An acidic helix lying beside a β-strand of mixed character poses an awkward chemical problem. A binder has to accommodate carboxylates, backbone amides and nonpolar side chains within one small area, and every polar group it buries needs a replacement for the water it loses. The site in question belonged to a bacterial DUF503 domain-containing protein, and the binder was a nanobody (VHH).

Target sequence: MVVGVLKLRFRLFGVASLKEKRKVVKGIIGRIQTHFQAAAAETDLNDLHQSAEVGVTIVGNDARLINSRLDKIVDAVEAWGLAVITESEMEIIHL

Starting nanobody: EVQLVESGGGLVQPGGSLTLSCAASGFTFSGYTMAWYRQAPGKKRELVAGIYTSGSTNYMDSVKGRFTISRDNAKNSVYLQMNSLRAEDTAVYYCAAYLRYGQLGDSDYSYWGQGTLVTVSS

Co-folded model of the target and the binder:
């Protein structure tokens, strides 16, 4: 069993409140879930209004395929232009 | 030694234009996301624009259609073309760089310039 993990940190544009931040972050998470059918959630920085951390996971049996799908997720998030990715970390775990 | 050096700031009248440049050294520029931030007196630093290694761009709403971020990987430089400048654009502008993929335990994902002052005044 192979698990792919992606941690993304964002800087957000002009967000004045936690309510506005959560709307932007939920939009990013929802698009990841819909386009890639991956698990995604906000995993840290919850109380910061200009920053967010989103975790993404996928499971399978092929490490190269999982790595390729996580890379495509990063490419899509970049193309959507909803925020700036300030950190991106990827890990492939064999169980 | 990593350096980001901004230039091109100055005094300009409302409706005028400026081009900011940020020259980078000490890292593999083509592997980094580049961004412009600004900080007006008494305000928090805010993200203005970003450009990814792919060339994809994004902007804060108030600058869309007026500002253009671009990069030249051969010159290790990022640019901000600012048109139709307004008094509210007056700030110190900072260049930032972010590594697209970090490694676990690496704390140096980002670098910052010293800033260049833009003053929009009649």
């Amino acid at each position: 069993m192979v698990v792919g993990v992606l941690k993304l940190r964002f800087r957000l544009f002009g967000v004045a409140s936690l309510k506005e931040k959560r709307k932007v972050v939920k939009g990013i998470i929802g698009r990841i879930q819909t386009h890639f059918q991956a698990a995604a959630a906000e995993t840290d920085l919850n109380d910061l209004h200009q920053s967010a951390e989103v975790g993404v996971t996928i499971v399978g049996n092929d490490a190269r395929l999982i790595n390729s799908r996580l890379d495509k997720i990063v490419d899509a998030v970049e193309a959507w232009g909803l925020a700036v990715i300030t950190e991106s970390e990827m890990e492939i775990i064999h169980l | 030694e990593v350096q980001l050096v901004e230039s091109g700031g100055g005094l300009v009248q409302p409706g005028g234009s400026l081009t900011l440049s940020c020259a980078a050294s000490g890292f593999t520029f083509s592997g980094y996301t580049m961004a412009w931030y600004r900080q007006a007196p008494g305000k928090k630093r805010e993200l203005v624009a970003g450009i990814y290694t792919s060339g994809s761009t994004n902007y804060m709403d108030s600058v869309k259609g007026r500002f253009t971020i671009s990069r030249d990987n051969a010159k290790n430089s990022v640019y901000l073309q600012m048109n139709s400048l307004r008094a509210e654009d007056t700030a110190v502008y900072y260049c930032a760089a972010y590594l697209r993929y970090g490694q676990l335990g690496d704390s140096d994902y980002s670098y910052w310039g010293q800033g260049t002052l833009v003053t929009v005044s009649s």

All structures and binding changes described here were predicted by computation, not observed in experiments. Residues are numbered sequentially along each chain, not by an antibody scheme. Each design was made from, and compared with, the best sequence up to that point, called the parent sequence.

The first design, T33V in CDR1, was computed to be strongly unfavorable. The binder's Thr33 had only grazed the target's Val84 and Ile85, yet with valine the nanobody could no longer be placed reliably on the target. Valine has nearly the shape of threonine, with a methyl in place of the hydroxyl. That hydroxyl may have mattered within the binder, but the target contacts did not explain so large a loss.

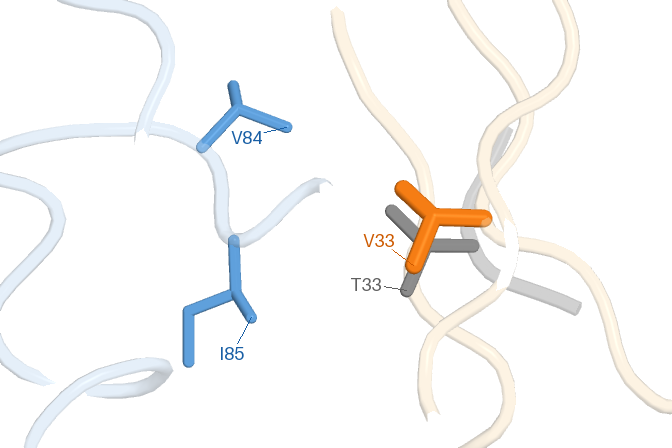
T33V beside the target's Val84 and Ile85, with the old side chain in gray, the new one in orange and target residues in blue. Each close-up shows one of several predicted models, with close polar atoms joined by dashes; a bond that most other predictions lack is treated as absent in the text.

R100W/G102N, in CDR3, underperformed in silico by a wide margin. In the parent sequence, Arg100 formed salt bridges with Asp75 and Glu78 on the target's helix, and the backbones of Arg100 and Gly102 hydrogen-bonded to Ser88 on the target's strand. The edited nanobody had no well-defined binding mode. Tryptophan cannot offset the charge of carboxylates, which offered a likely explanation, although this design did not separate the two edits.

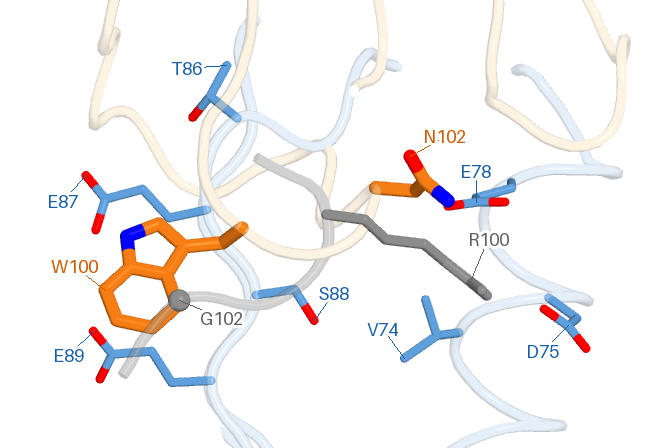
R100W/G102N laid onto the parent sequence's pose, near target residues including Asp75, Glu78 and Ser88.

Another CDR3 pair, L104Y/Y109K, was predicted to be harmless but brought no gain, so the parent sequence was kept. The binder's Leu104 had brushed the target's Glu89, while its Tyr109 lay against the target's Glu87 and Glu89 and hydrogen-bonded to the latter. Neither replacement held a lasting contact, and Arg100 picked up a salt bridge to the target's Asp71. Either the lost contacts were worth little or the new one compensated.

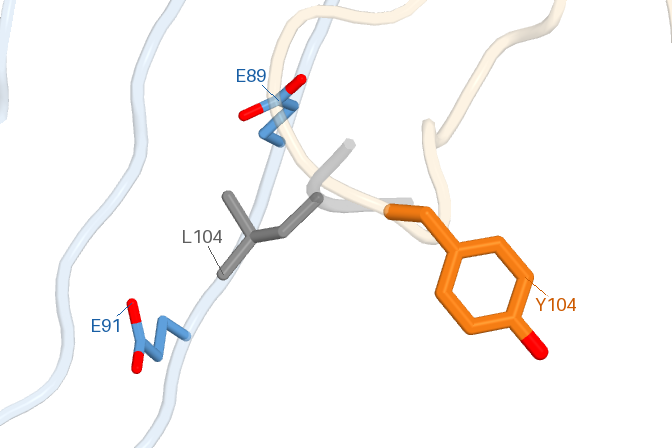
The L104Y edit of this pair, with the target's Glu89 and Glu91.

On its own, R100Y was predicted to be very harmful. The arginine's salt bridges to the target's Asp75 and Glu78 were no longer possible, and no dependable model of the complex emerged. Tyrosine can donate a hydrogen bond to a carboxylate but is uncharged. Together with the tryptophan design, this suggested that the acidic helix called for a flexible, positive side chain, for which aromatic bulk was no substitute.

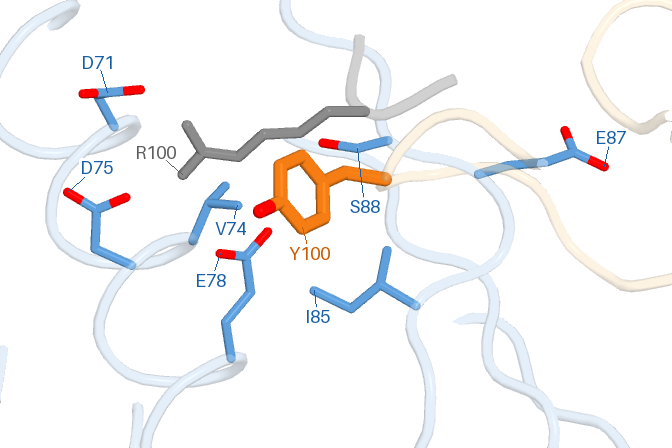
R100Y superimposed on the parent sequence's pose, with target residues including Asp71, Asp75 and Glu78.

The CDR2 design Y52H/S56G was computed to be highly unfavorable. The binder's Tyr52 had rested on the target's Glu78 and Ile85 and hydrogen-bonded to the backbone of Ala83 and Ile85, spanning helix and strand. Its neighbor Ser56 only skimmed Glu78. After the edits, the nanobody's position was uncertain. Histidine was probably too short to reach the same backbone groups, and glycine may also have loosened the loop.

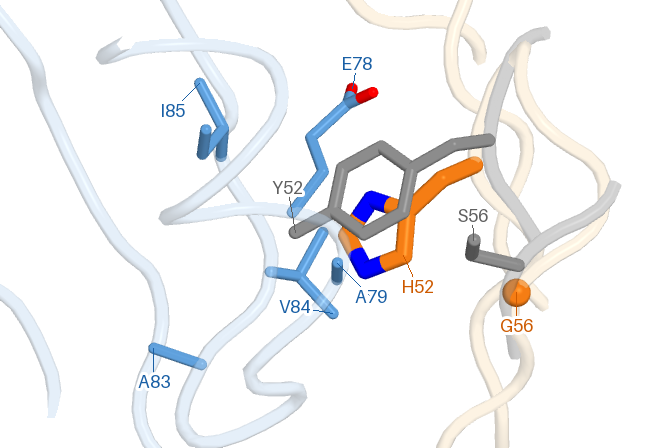
Y52H/S56G with the target's Glu78, Ala79, Ala83, Val84 and Ile85.

Y52H/Y101I underperformed the parent sequence in silico. His52 still lay on the target's Glu78 but lacked the tyrosine's backbone hydrogen bonds and its contact with Ile85. In CDR3, Tyr101 had hydrogen-bonded to the target's Asp71 and leaned on Ser88 and Met90, whereas Ile101 kept only Met90. Hydrogen bonds from the binder's Asn58 and Tyr109 also disappeared. New contacts from its Arg100, Gly102 and Leu104 apparently did not make up the difference.

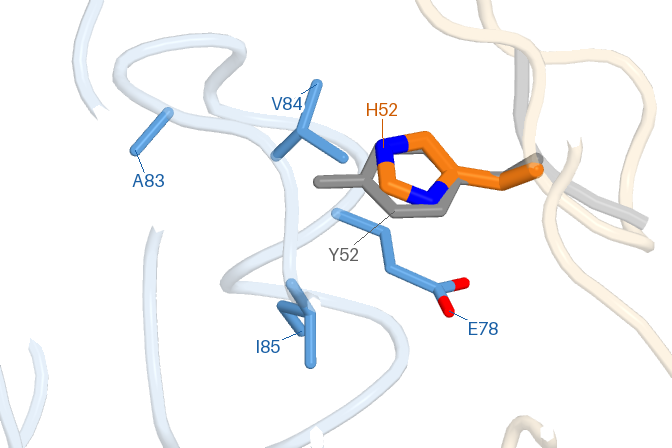
The Y52H edit of this pair, with the target's Glu78, Ala83, Val84 and Ile85.

L104Y alone was computed to be neutral and was not retained. The leucine's glancing contact with the target's Glu89 gave way to a tyrosine with no settled partner, and the binder's Arg100 again reached the target's Asp71. Since the outcome matched that of L104Y/Y109K, the lysine in that earlier design had probably cost little.

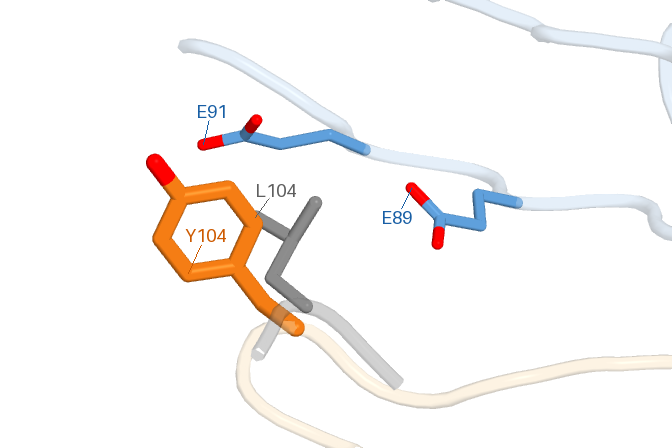
L104Y near the target's Glu89 and Glu91.

S54N/Y98R was predicted to be severely harmful. Ser54 in CDR2 had made only light contact with the target's Glu78, while Tyr98 in CDR3 covered Val84 and Thr86 on the target's strand. No convincing bound arrangement was found for the variant. Putting a charged group where a ring had covered a partly nonpolar surface was a plausible cause, but a contribution from Asn54 could not be excluded.

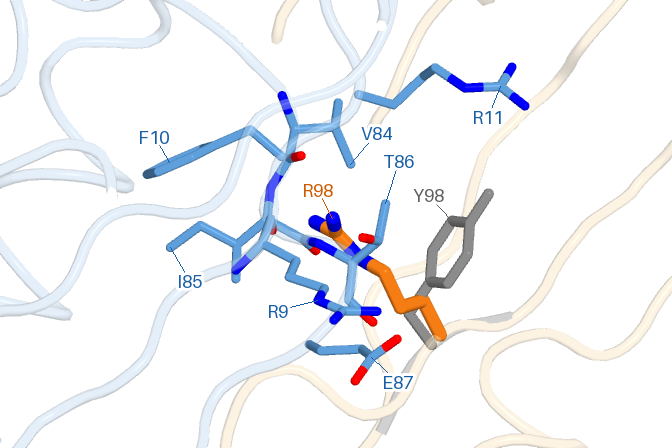
Y98R placed on the parent sequence's pose, with target residues including Arg9, Arg11, Val84 and Thr86.

Y101I by itself outperformed in silico and became the parent sequence. The isoleucine gave up the tyrosine's hydrogen bond to the target's Asp71 and its packing against Met90, and just brushed Ser88. The gains came nearby: the binder's Gly102 formed a backbone-to-backbone hydrogen bond with Met90, and its Leu104 settled against the target's Lys7 and Glu91. The smaller side chain may have let CDR3 lie closer along the strand. This result also pointed to Y52H as the damaging edit in Y52H/Y101I.

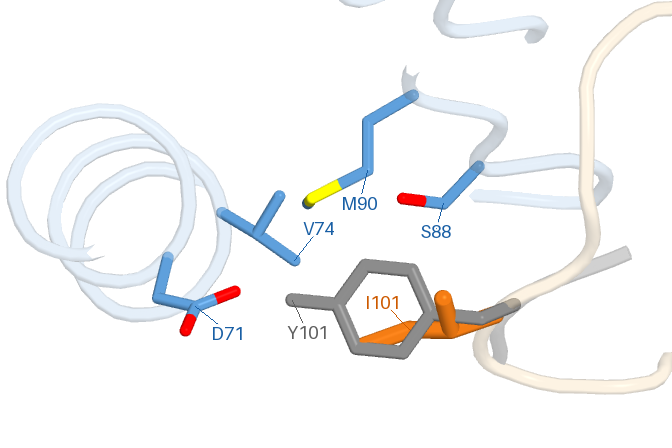
Y101I with the target's Asp71, Val74, Ser88 and Met90.

On this background, S56N made no appreciable difference in silico and was set aside. Serine and asparagine both sat at the fringe of the target's Glu78 and Ala79. Exchanging one small polar group for another at this CDR2 position left the contacts essentially as they were.

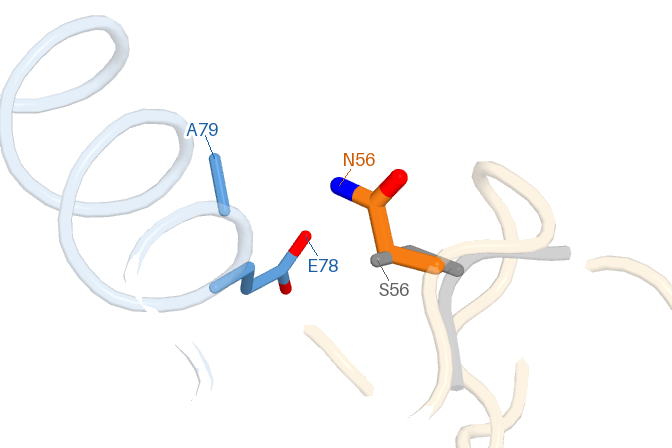
S56N next to the target's Glu78 and Ala79.

N58G/I101H was computed to be favorable, and both edits were carried forward. Asn58 in CDR2 had lain against the target's Phe13 and Gly81 and hydrogen-bonded to the backbone of Ala83, whereas Gly58 kept only faint contact with Phe13 and Gly81. His101, like the isoleucine, hardly met the target's Ser88, and the contacts recently gained by the binder's Gly102 and Leu104 dropped away.

The framework, however, engaged more closely. Its Arg45 made a backbone hydrogen bond to the target's Gln50, and its Leu47 packed against the target's Leu12 and paired backbones with Gly14. Removing the side chain at position 58 may have let this face approach the target's loop, though neither edit was tested alone.

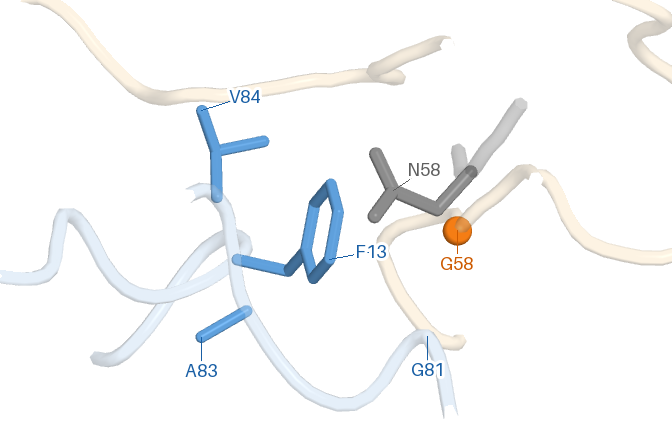
The N58G edit with the target's Phe13, Gly81, Ala83 and Val84.

S54R was predicted to be helpful and joined the parent sequence. Where serine had scarcely reached the target's Glu78, arginine formed a salt bridge with Asp75. The binder's Ser56 also gained a hydrogen bond to the backbone of Glu78 and packed against the target's Ala79. A long cationic side chain suited this acidic helix, and the added charge pair probably helped to seat CDR2 against it.

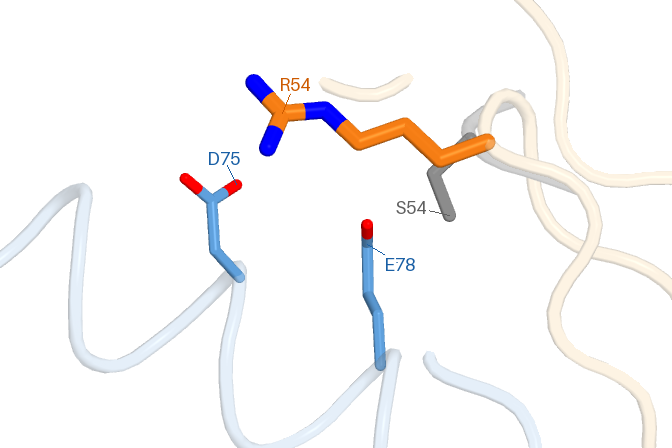
S54R with the target's Asp75 and Glu78.

Y52Q greatly underperformed in silico. In the parent sequence, Tyr52 lay across the target's Glu78, Val84 and Ile85 and hydrogen-bonded to the backbone of Ala83 and Ile85. Glutamine retained only the contact with Glu78. Its amide can form hydrogen bonds, but it seemed unable to stand in for a rigid ring that both covered the surface and held a hydroxyl in position.

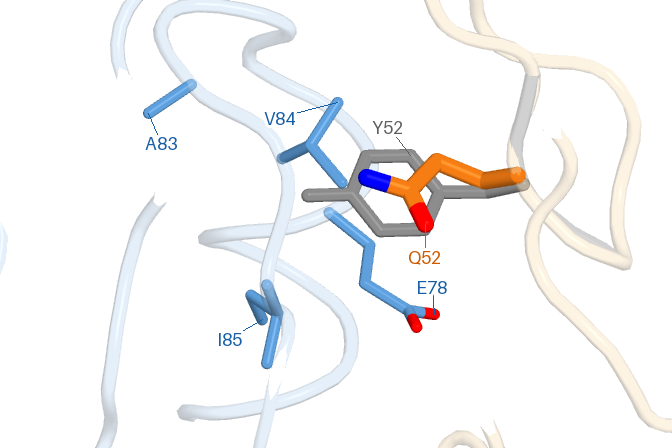
Y52Q among the target's Glu78, Ala83, Val84 and Ile85.

Y109R was predicted to be harmless, with no advantage that would carry it forward. The tyrosine had rested on the target's Glu87 and hydrogen-bonded to Glu89, while the arginine found no stable partner. Nearby glutamates thus did not guarantee a salt bridge, perhaps because these charges remained well solvated.

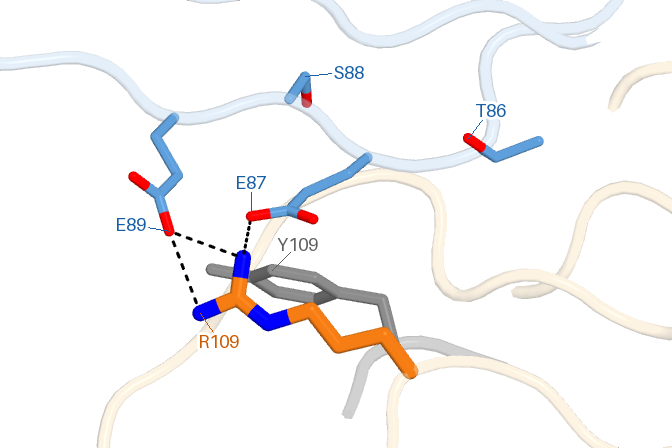
Y109R beside the target's strand from Thr86 to Glu89.

The computed effect of G102N was negligible, and the parent sequence stood. Gly102 paired with the backbone of the target's Ser88 and, in this parent sequence, once again with that of Met90. Asparagine kept the bond to Ser88. Because these were main-chain interactions, the position could plausibly tolerate a side chain. The result also suggested that R100W had done most of the damage in R100W/G102N, although the backgrounds differed.

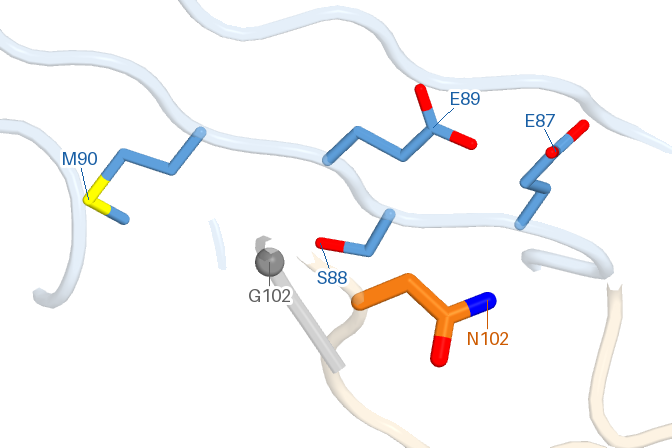
G102N along the target's Glu87, Ser88, Glu89 and Met90.

Y52L was computed to be very unfavorable. Leucine offered nonpolar bulk but had neither the flat ring that covered the target's Glu78, Val84 and Ile85 nor a hydroxyl for the target's backbone, and the complex could not be modelled with any certainty. Hydrophobicity alone appeared insufficient here.

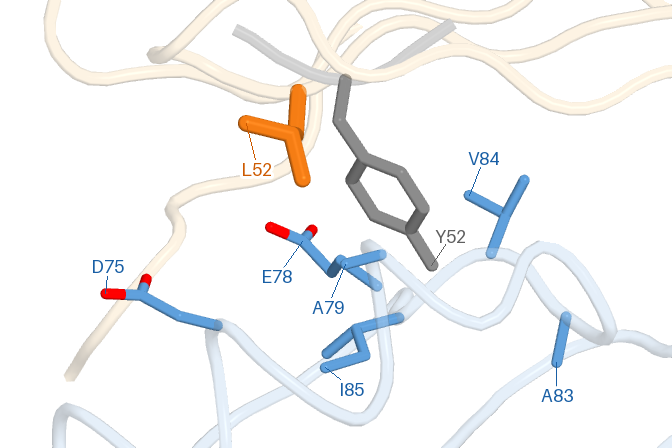
Y52L with target residues including Glu78, Ala83, Val84 and Ile85.

Y109V underperformed in silico. Valine lost the tyrosine's contacts with the target's Glu87 and Glu89, but so had lysine and arginine without penalty, so the contacts alone did not explain the drop. One possibility was that a positive side chain retained a diffuse attraction to this acidic stretch, which a short nonpolar one could not supply.

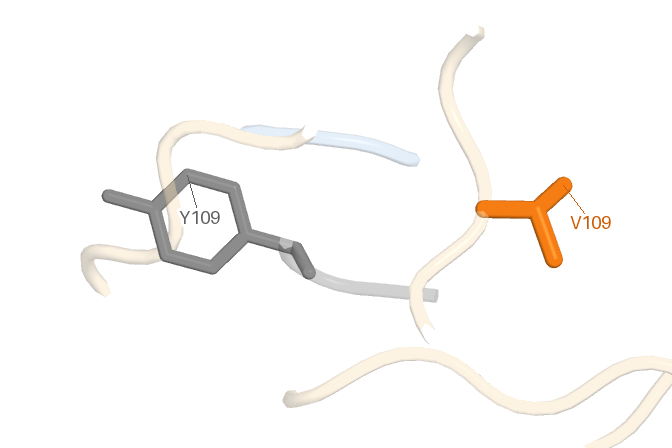
Y109V, with the earlier binder laid onto the new pose and no target residue close enough to be drawn.

Y52V was predicted to be harmful. Valine touched the target's Glu78 but left Val84, Ile85 and the backbone of Ala83 without the tyrosine's interactions, and the binder's Ser56 lost its hydrogen bond to the backbone of Glu78. This fitted a need for both ring and hydroxyl, though the contacts did not show why valine cost less than glutamine or leucine.

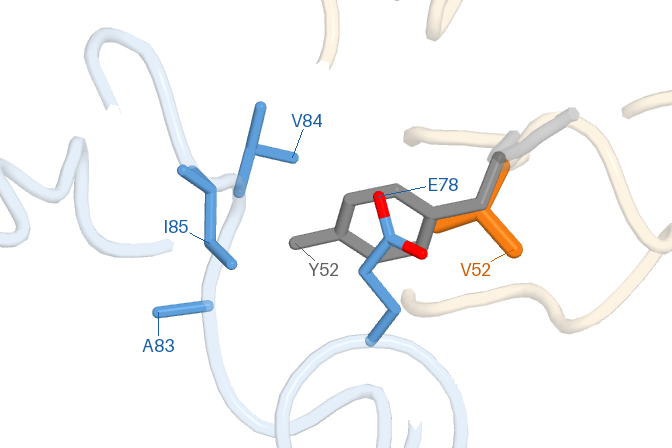
Y52V facing the target's Glu78, Ala83, Val84 and Ile85.

T57Y, in CDR2, performed on a par with the parent sequence in silico and was not adopted. Threonine and tyrosine alike made only marginal contact with the target's Gly81, so the larger ring seemed to find nothing further to cover.

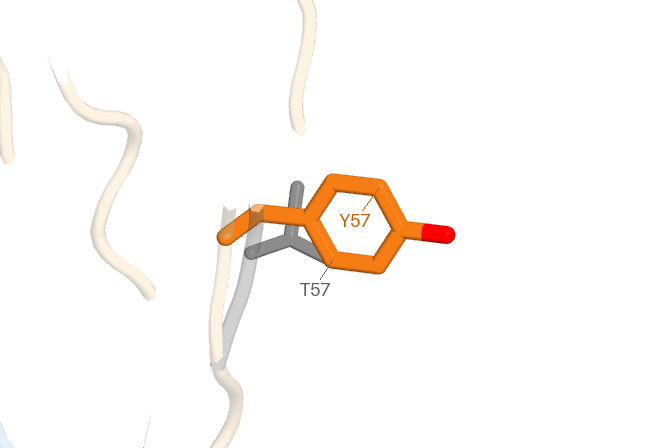
T57Y, with no target residue near enough to be drawn.

The best design overall carried S54R/N58G/Y101H, with position 101 having passed through isoleucine. It far outperformed the starting nanobody in silico, and its interface was predicted with confidence.

Final nanobody: EVQLVESGGGLVQPGGSLTLSCAASGFTFSGYTMAWYRQAPGKKRELVAGIYTRGSTGYMDSVKGRFTISRDNAKNSVYLQMNSLRAEDTAVYYCAAYLRHGQLGDSDYSYWGQGTLVTVSS

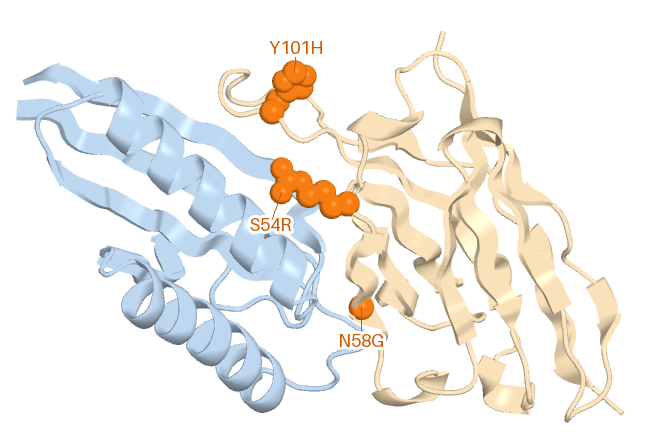
The whole final complex, with the target in pale blue, the binder in pale orange and the side chains that differ from the start as orange spheres.

Taken together, the predictions favored a binder that met the target's acidic helix with positive charge, through Arg100 against Asp75 and Glu78 and Arg54 against Asp75. They favored tyrosine at binder position 52, where it bridged helix and strand and hydrogen-bonded to the backbone of the target's Ala83 and Ile85. Along the strand, the preferred design kept Tyr98 over the target's Val84 and Thr86, and used the backbone of position 102, as glycine or asparagine, to pair with Ser88. The framework's Tyr37, Leu47 and Met60 covered the target's stretch from Arg11 to Gly14, though they were never edited.

At binder position 101, isoleucine was favored over tyrosine, and histidine together with Gly58 was favored further. Positions 56, 57 and 104 tolerated the single edits tried, and position 109 accepted tyrosine or a long cation. The predictions argued against aromatic replacements for Arg100, every tested replacement for Tyr52, valine at position 33 or 109, and the combination S54N/Y98R.